User: The target is a C-type lectin from Pristionchus: MQTLSLLAVLASVAAACEWGWEKYKGSCYRLQSRTNTWTIHNFECVYEGGTLASIKSEGENEFIRRLAHGRDVYIGGASFGYSWEWADHSSFYGYSNWADESESYPPRGKPCISMNSYGQWEAHCCANPPRAAVCVRRW

The starting nanobody, numbered sequentially, is: QVQLQESGGGLVQAGGSLRLSCAASGNISGLSNTGWYRQAPGKEREFVAGILGSVTAYADSVKGRFTISRDNAKNTVYLQMNSLKPEDTAVYYCAAVTSETYPTYWGQGTQVTVSS

This is the structural model for those sequences.
């Protein structure tokens, strides 16, 4: 009897995100509302146990758009050479939502990705202008 | 399992230098997303320096004095700390993101003490 109650309690706690984080499926997300550079945001997310958000589906993209409350936000995509990569090292292949599909090939001088208020992705300078950002913690 | 181990801490006089190392063990592909953080007594842990691919970033308090670098062959990230000040006294931690499934690994920390 007690072991079943403890398991139910542990399962409930394990399914909830920490205070200040919002759940979407098996992951927790947080808006970093202070504006900063893409790179500083990444390391703030790492401090919190996550990364800047990778986006793997239309549903995840829409959730992040809503979390951003109409703000432009940095997401976890960046070019470290010749191609886009996610900060969490997951595959960039698959889902994308570029405002301008030509930017699916990283433009020169714009090695970081932000999401606009429509949920579309844009390539930008990593520092200017500073933006809010979205962190993710995955399990 | 990935483990991170910091080394290179110690006691140094103000104006001196130290080089910290963050070495990864286990079966990983590298330390391409690695940050250094520090915690002084009675304070919250704060960001110091980070490296992600070829991009680096620094806290304002350490810009021009500290340099982060990565040696992929040794699977190690370094923090070169020059012109050290007493206010740099803290436990220094490295943290790395190595894959989506295991988002953040932390070392145990290394003490840096800067005397006047």
């Amino acid at each position: 009897m007690q072991t079943l109650s403890l398991l139910a309690v542990l399962a409930s706690v394990a399914a909830a995100c920490e205070w200040g984080w919002e759940k979407y499926k098996g992951s927790c997300y947080r808006l970093q509302s202070r504006t900063n550079t893409w790179t500083i945001h990444n390391f703030e997310c790492v401090y919190e146990g996550g990364t800047l958000a990778s986006i793997k589906s239309e549903g995840e993209n829409e959730f992040i758009r809503r979390l951003a409350h109409g703000r432009d936000v940095y997401i976890g995509g960046a070019s470290f050479g010749y191609s886009w990569e996610w900060a969490d090292h997951s595959s960039f292949y698959g889902y994308s939502n570029w405002a301008d599909e030509s930017e699916s090939y990283p433009p020169r001088g714009k090695p970081c990705i932000s999401m606009n208020s429509y949920g579309q992705w844009e390539a930008h300078c990593c520092a200017n202008p500073p933006r809010a950002a979205v962190c993710v913690r995955r399990w | 399992q990935v483990q991170l181990q910091e080394s290179g801490g110690g006691l140094v006089q103000a104006g001196g230098s130290l080089r910290l190392s963050c070495a990864a063990s286990g079966n990983i592909s590298g330390l391409s997303n690695t940050g250094w953080y520090r915690q002084a007594p009675g304070k919250e842990r704060e960001f110091v320096a980070g490296i992600l691919g070829s991009v680096t970033a620094y806290a304002d308090s350490v810009k021009g004095r500290f340099t982060i670098s990565r040696d992929n062959a040794k699977n190690t990230v370094y923090l070169q700390m020059n012109s050290l000040k007493p206010e740099d006294t803290a436990v220094y931690y490295c943290a790395a993101v190595t894959s989506e499934t295991y988002p953040t690994y932390w070392g145990q920390g290394t003490q840096v003490t800067v005397s006047s």

Model: All structures and binding outcomes here come from computational prediction rather than measurement.

User: What do T34I and G50T do together? The binder's Thr34 and Gly50 both graze target Phe43.

Model: The pair is expected to reduce affinity sharply, and no reliable binding pose emerges. Larger side chains may not fit beside Phe43, though either mutation could be responsible.

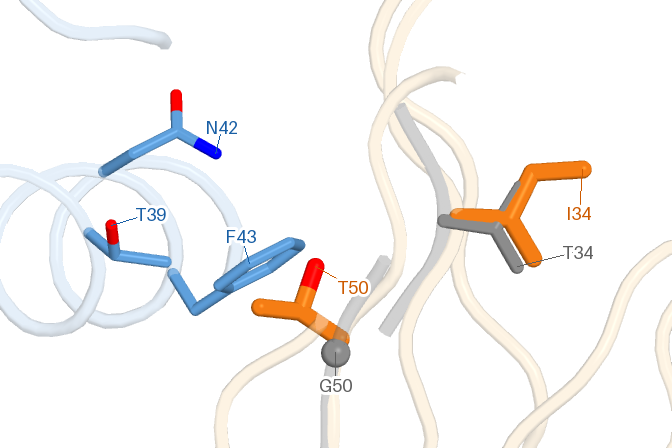
G50T and T34I overlaid on the earlier pose near target Thr39, Asn42 and Phe43, with old side chains gray, new ones orange and target residues blue. Here and below, any dashes link polar atoms that lie close in one sampled model; the text counts only contacts that most of the models share.

User: What about T104M? In CDR3, Thr104 rests against target Gly49 and hydrogen-bonds to its backbone.

Model: The modelled interaction gets weaker. Methionine still touches Gly49 but loses the hydrogen bond. Binder Tyr102 reaches target Arg138 while binder Glu100 leaves target Asp88, suggesting that the longer side chain displaces the loop.

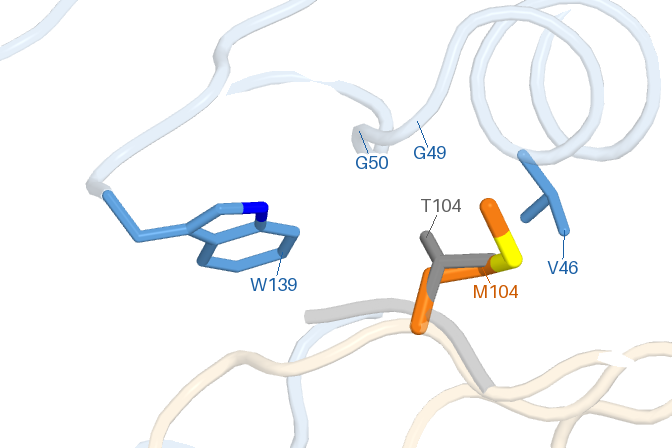
T104M with target Val46, Gly49, Gly50 and Trp139.

User: And N33I with T98Q? Asn33 hydrogen-bonds to target Asn42 and the Ala87 backbone, while Thr98 brushes target His89.

Model: This variant underperforms badly in silico, with no dependable pose. Isoleucine's side chain cannot make those hydrogen bonds, a plausible cause, although T98Q may contribute.

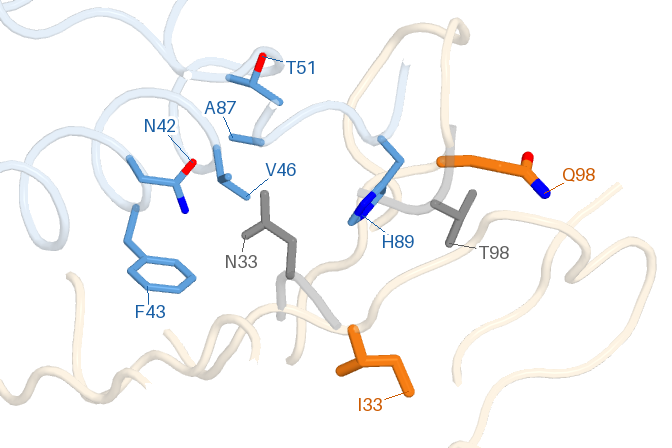
N33I and T98Q overlaid on the earlier pose, with target Asn42, Phe43, Val46, Thr51, Ala87 and His89.

User: How does T34V with T104S fare? Thr34 grazes target Phe43, and Thr104 bonds to the target's Gly49 backbone.

Model: Predicted affinity holds steady, and the reference stays. Valine, similar in size to threonine, still grazes Phe43. Ser104 hydrogen-bonds to the target's Val46 backbone and pairs its own backbone with Gly49, so a small hydroxyl side chain seems to suit this spot.

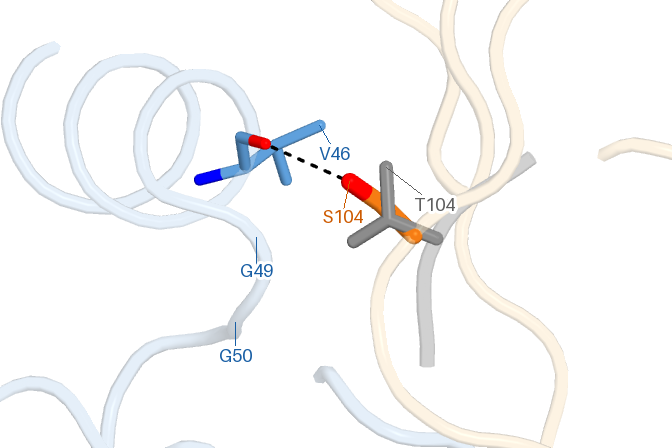
T104S with target Val46, Gly49 and Gly50.

User: What about S54T in CDR2, where serine lightly touches target Phe80?

Model: The modelled interaction is essentially unchanged. Threonine makes the same slight contact, its extra methyl apparently finding little to do.

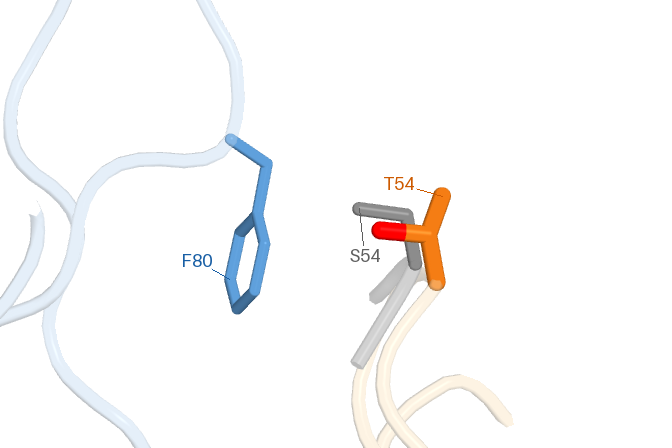
S54T beside target Phe80.

User: What if N33G comes with V97I? Asn33 bonds to target Asn42 and Ala87. Val97 sits against target Val46 and Thr51, and its backbone bonds to His89.

Model: The modelled interaction gets much weaker, with no credible pose. Glycine removes the Asn33 side-chain bonds, and isoleucine may crowd the space valine fills. The two effects cannot be separated.

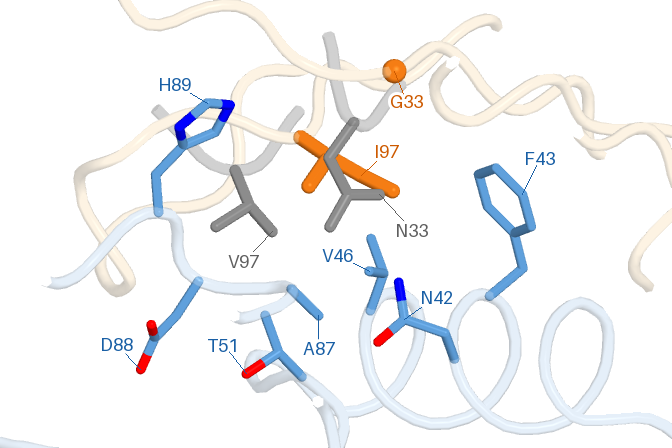
V97I and N33G with target Asn42, Phe43, Val46, Thr51, Ala87, Asp88 and His89.

User: How does T104Q do, replacing the threonine bonded to target Gly49?

Model: It is expected to reduce affinity. Glutamine touches target Val46 and Gly49 and bonds to the Val46 backbone, but binder Glu100 stops packing against target Asp88. Since methionine also disturbs that contact, length looks more important here than polarity.

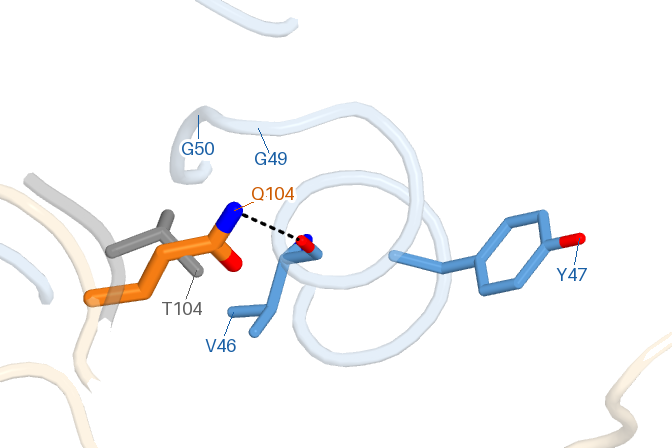
T104Q with target Val46, Tyr47, Gly49 and Gly50.

User: And T98N with Y102K in CDR3? Thr98 brushes target His89, and Tyr102 has no consistent contact.

Model: The pair outperforms in silico and becomes the reference. Asn98 still brushes His89, and Lys102 just reaches target Trp139. Such slight contacts do not explain the gain, and neither mutation can be credited alone.

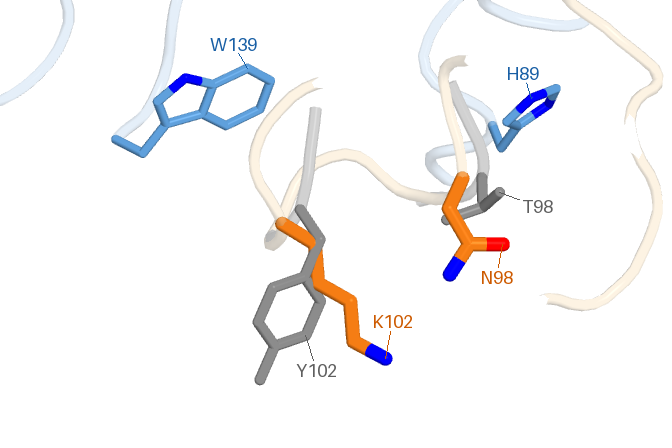
T98N and Y102K with target His89 and Trp139.

User: What about G35L with P103Y? Gly35 skims target Phe43, and Pro103 lies against target Trp139.

Model: The modelled interaction weakens. Leu35 packs against target Phe43 and Val46, but Tyr103 has no lasting contact. Despite some new contacts nearby, binder Tyr37 and Val97 lose their hydrogen bonds to target Phe43 and His89. Leucine may wedge the surfaces apart, or losing proline may loosen CDR3.

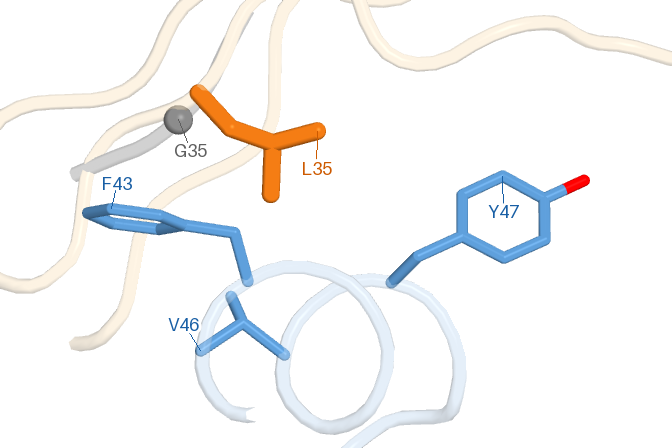
G35L with target Phe43, Val46 and Tyr47.

User: What does L52I do? This CDR2 leucine leans on target Trp38 and Phe80.

Model: It is expected to enhance affinity, and it joins the reference. Isoleucine keeps both contacts and also reaches target Phe43 and Ala87, so branching nearer the backbone probably fits this aromatic patch better. Elsewhere, binder Arg45 gains a backbone hydrogen bond to target Tyr47 and binder Val55 meets target Thr39, while Thr104 loses its bond to target Gly49.

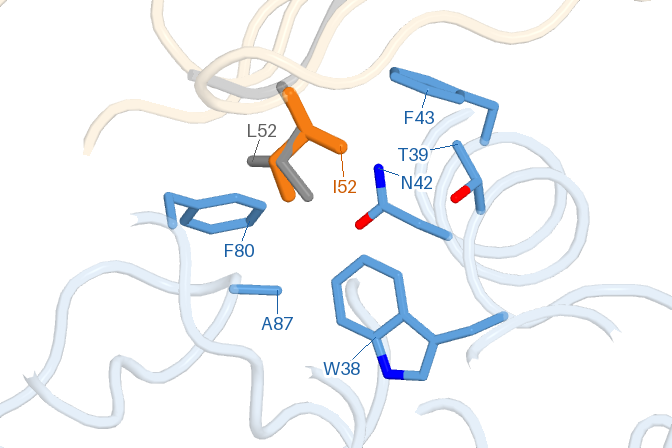
L52I with target Trp38, Thr39, Asn42, Phe43, Phe80 and Ala87.

User: And S32T in CDR1? In this reference, Ser32 only grazes target His89.

Model: It performs on a par in silico and is not kept. Threonine grazes His89 too, apparently adding nothing.

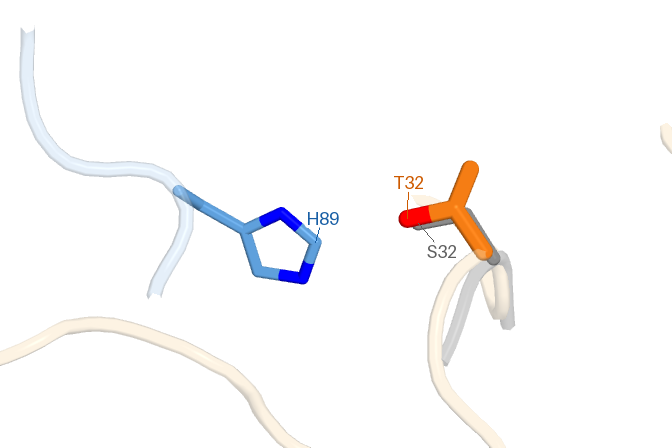
S32T beside target His89.

User: How about T101Y, where threonine has no regular contact with the target?

Model: No real change in affinity is expected. Tyrosine just brushes target Trp139, probably staying mostly exposed. Binder Ser32 bonds to target His89, without evident benefit.

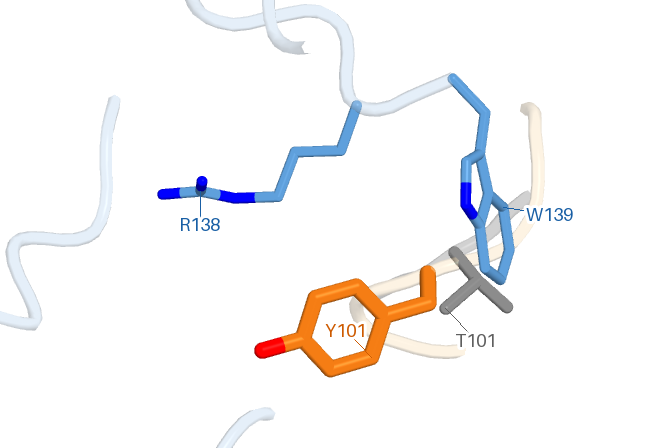
T101Y with target Arg138 and Trp139.

User: What happens with E100S? Glu100 touches target Asp88, Ser90 and Arg138. Its backbone bonds to that of Asp88, whose negative charge lies near its own.

Model: The modelled interaction stays about level, so Glu100 remains. Serine keeps the backbone bond and packing with Asp88 but gives up Ser90 and Arg138. Relief from charge repulsion may offset those losses, or the backbone may simply matter most.

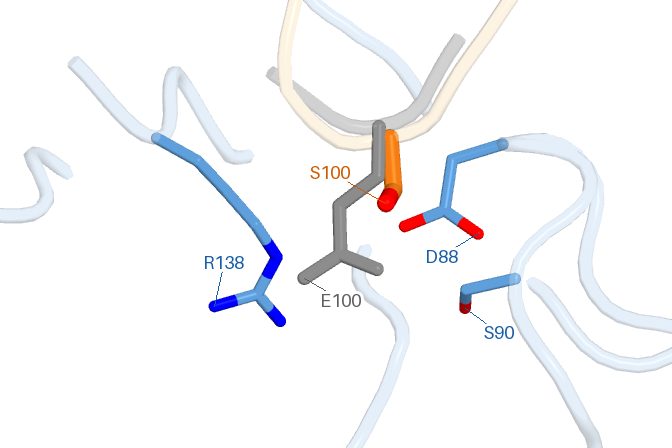
E100S with target Asp88, Ser90 and Arg138.

User: And T56N in CDR2, where threonine skims target Thr39?

Model: Predicted affinity hardly moves. Asparagine skims Thr39 as well, suggesting a peripheral position.

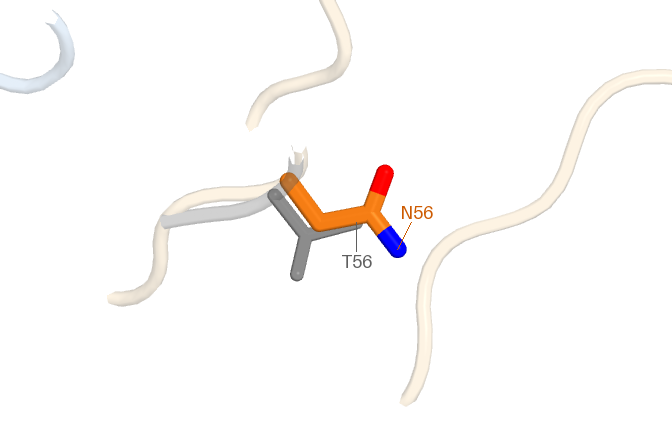
Close-up of T56N, with no target residue near enough to draw.

User: What about I52T with E100D? Ile52 contacts target Trp38, Phe43, Phe80 and Ala87, while Glu100 contacts target Asp88, Ser90 and Arg138.

Model: A large drop in affinity is expected. Thr52 retains only Trp38 and Phe80, Asp100 has no stable contact, and binder Val55 leaves Phe80. Threonine is probably too small and polar for that patch, and the shorter acid may be repelled by Asp88. Either could drive the loss.

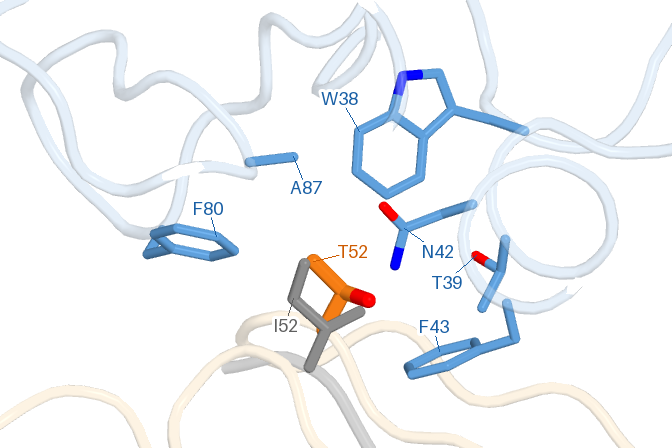
I52T with target Trp38, Thr39, Asn42, Phe43, Phe80 and Ala87.

User: How does V55F fare? This CDR2 valine rests on target Thr39 and Phe80.

Model: The modelled interaction gets stronger, making this the reference. Phenylalanine gives up Thr39 but spans target Trp38, Ala78, Phe80, Pro111, Cys112 and Cys126. Its ring likely covers a hydrophobic surface that valine is too short to reach.

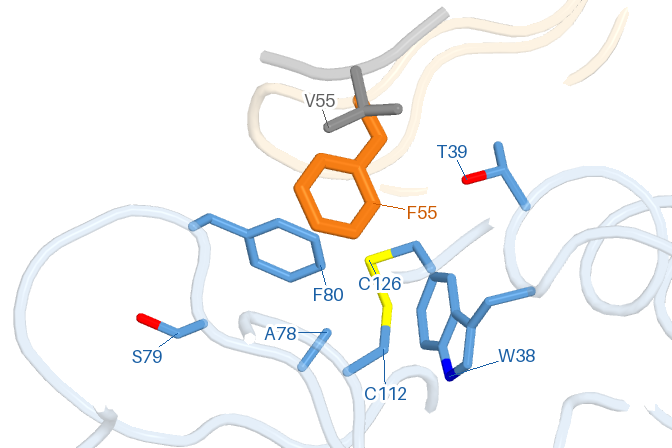
V55F with target Trp38, Thr39, Ala78, Ser79, Phe80, Cys112 and Cys126.

User: And S32G? Ser32 now hydrogen-bonds to target His89.

Model: The variant matches the reference in silico and is not adopted. Glycine only grazes His89, so that bond appears dispensable.

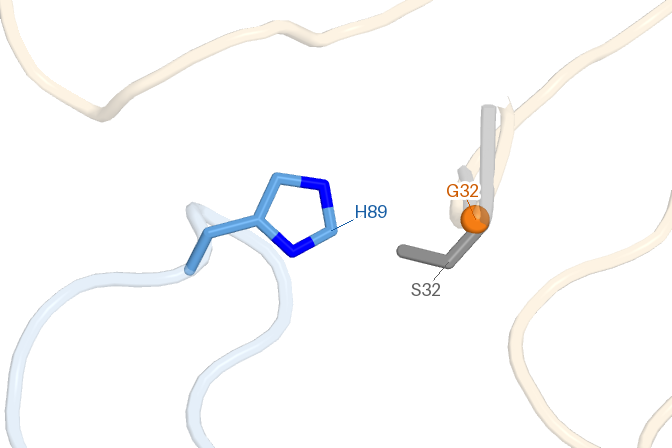
S32G beside target His89.

User: Which design is best overall?

Model: The one carrying L52I, V55F, T98N and Y102K, which far outperforms the start in silico and has a confidently predicted interface: QVQLQESGGGLVQAGGSLRLSCAASGNISGLSNTGWYRQAPGKEREFVAGIIGSFTAYADSVKGRFTISRDNAKNTVYLQMNSLKPEDTAVYYCAAVNSETKPTYWGQGTQVTVSS

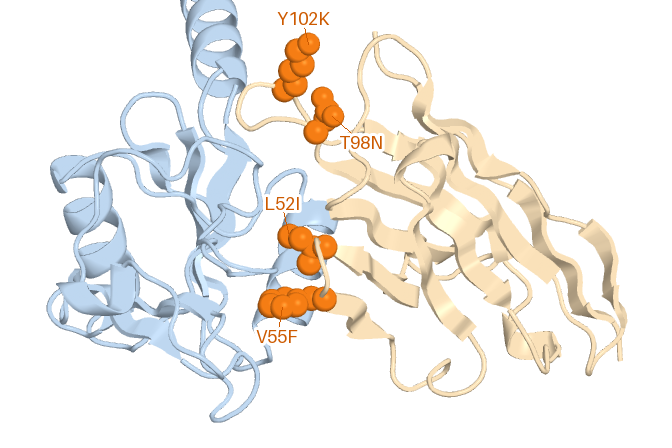
The final complex, with the target pale blue, the binder pale orange and side chains that differ from the start as orange spheres.

User: What does this target want from a binder?

Model: The predictions favor hydrophobic CDR2 side chains against the target's Trp38 and Phe80: isoleucine at 52 and phenylalanine at 55. They retain a framework surface in which binder Tyr37, Arg45 and Trp106 meet target Tyr47, and binder Phe47 meets target Ile40 and Phe43.

They also favor keeping binder Asn33 for its bonds to target Asn42 and Ala87, and Val97 against target Val46 and Thr51, though both are changed only in pairs. Binder position 100 accepts glutamate or serine, each with a backbone bond to target Asp88, and 104 suits threonine or serine. Asn98 with Lys102 helps for unclear reasons, while 32, 54, 56 and 101 tolerate the substitutions tried.

The predictions disfavor long side chains at 104. Less certainly, because the evidence comes from paired mutations, they argue against added bulk at 34, 35 and 50 near target Phe43, replacing Pro103, a polar residue at 52, and aspartate at 100.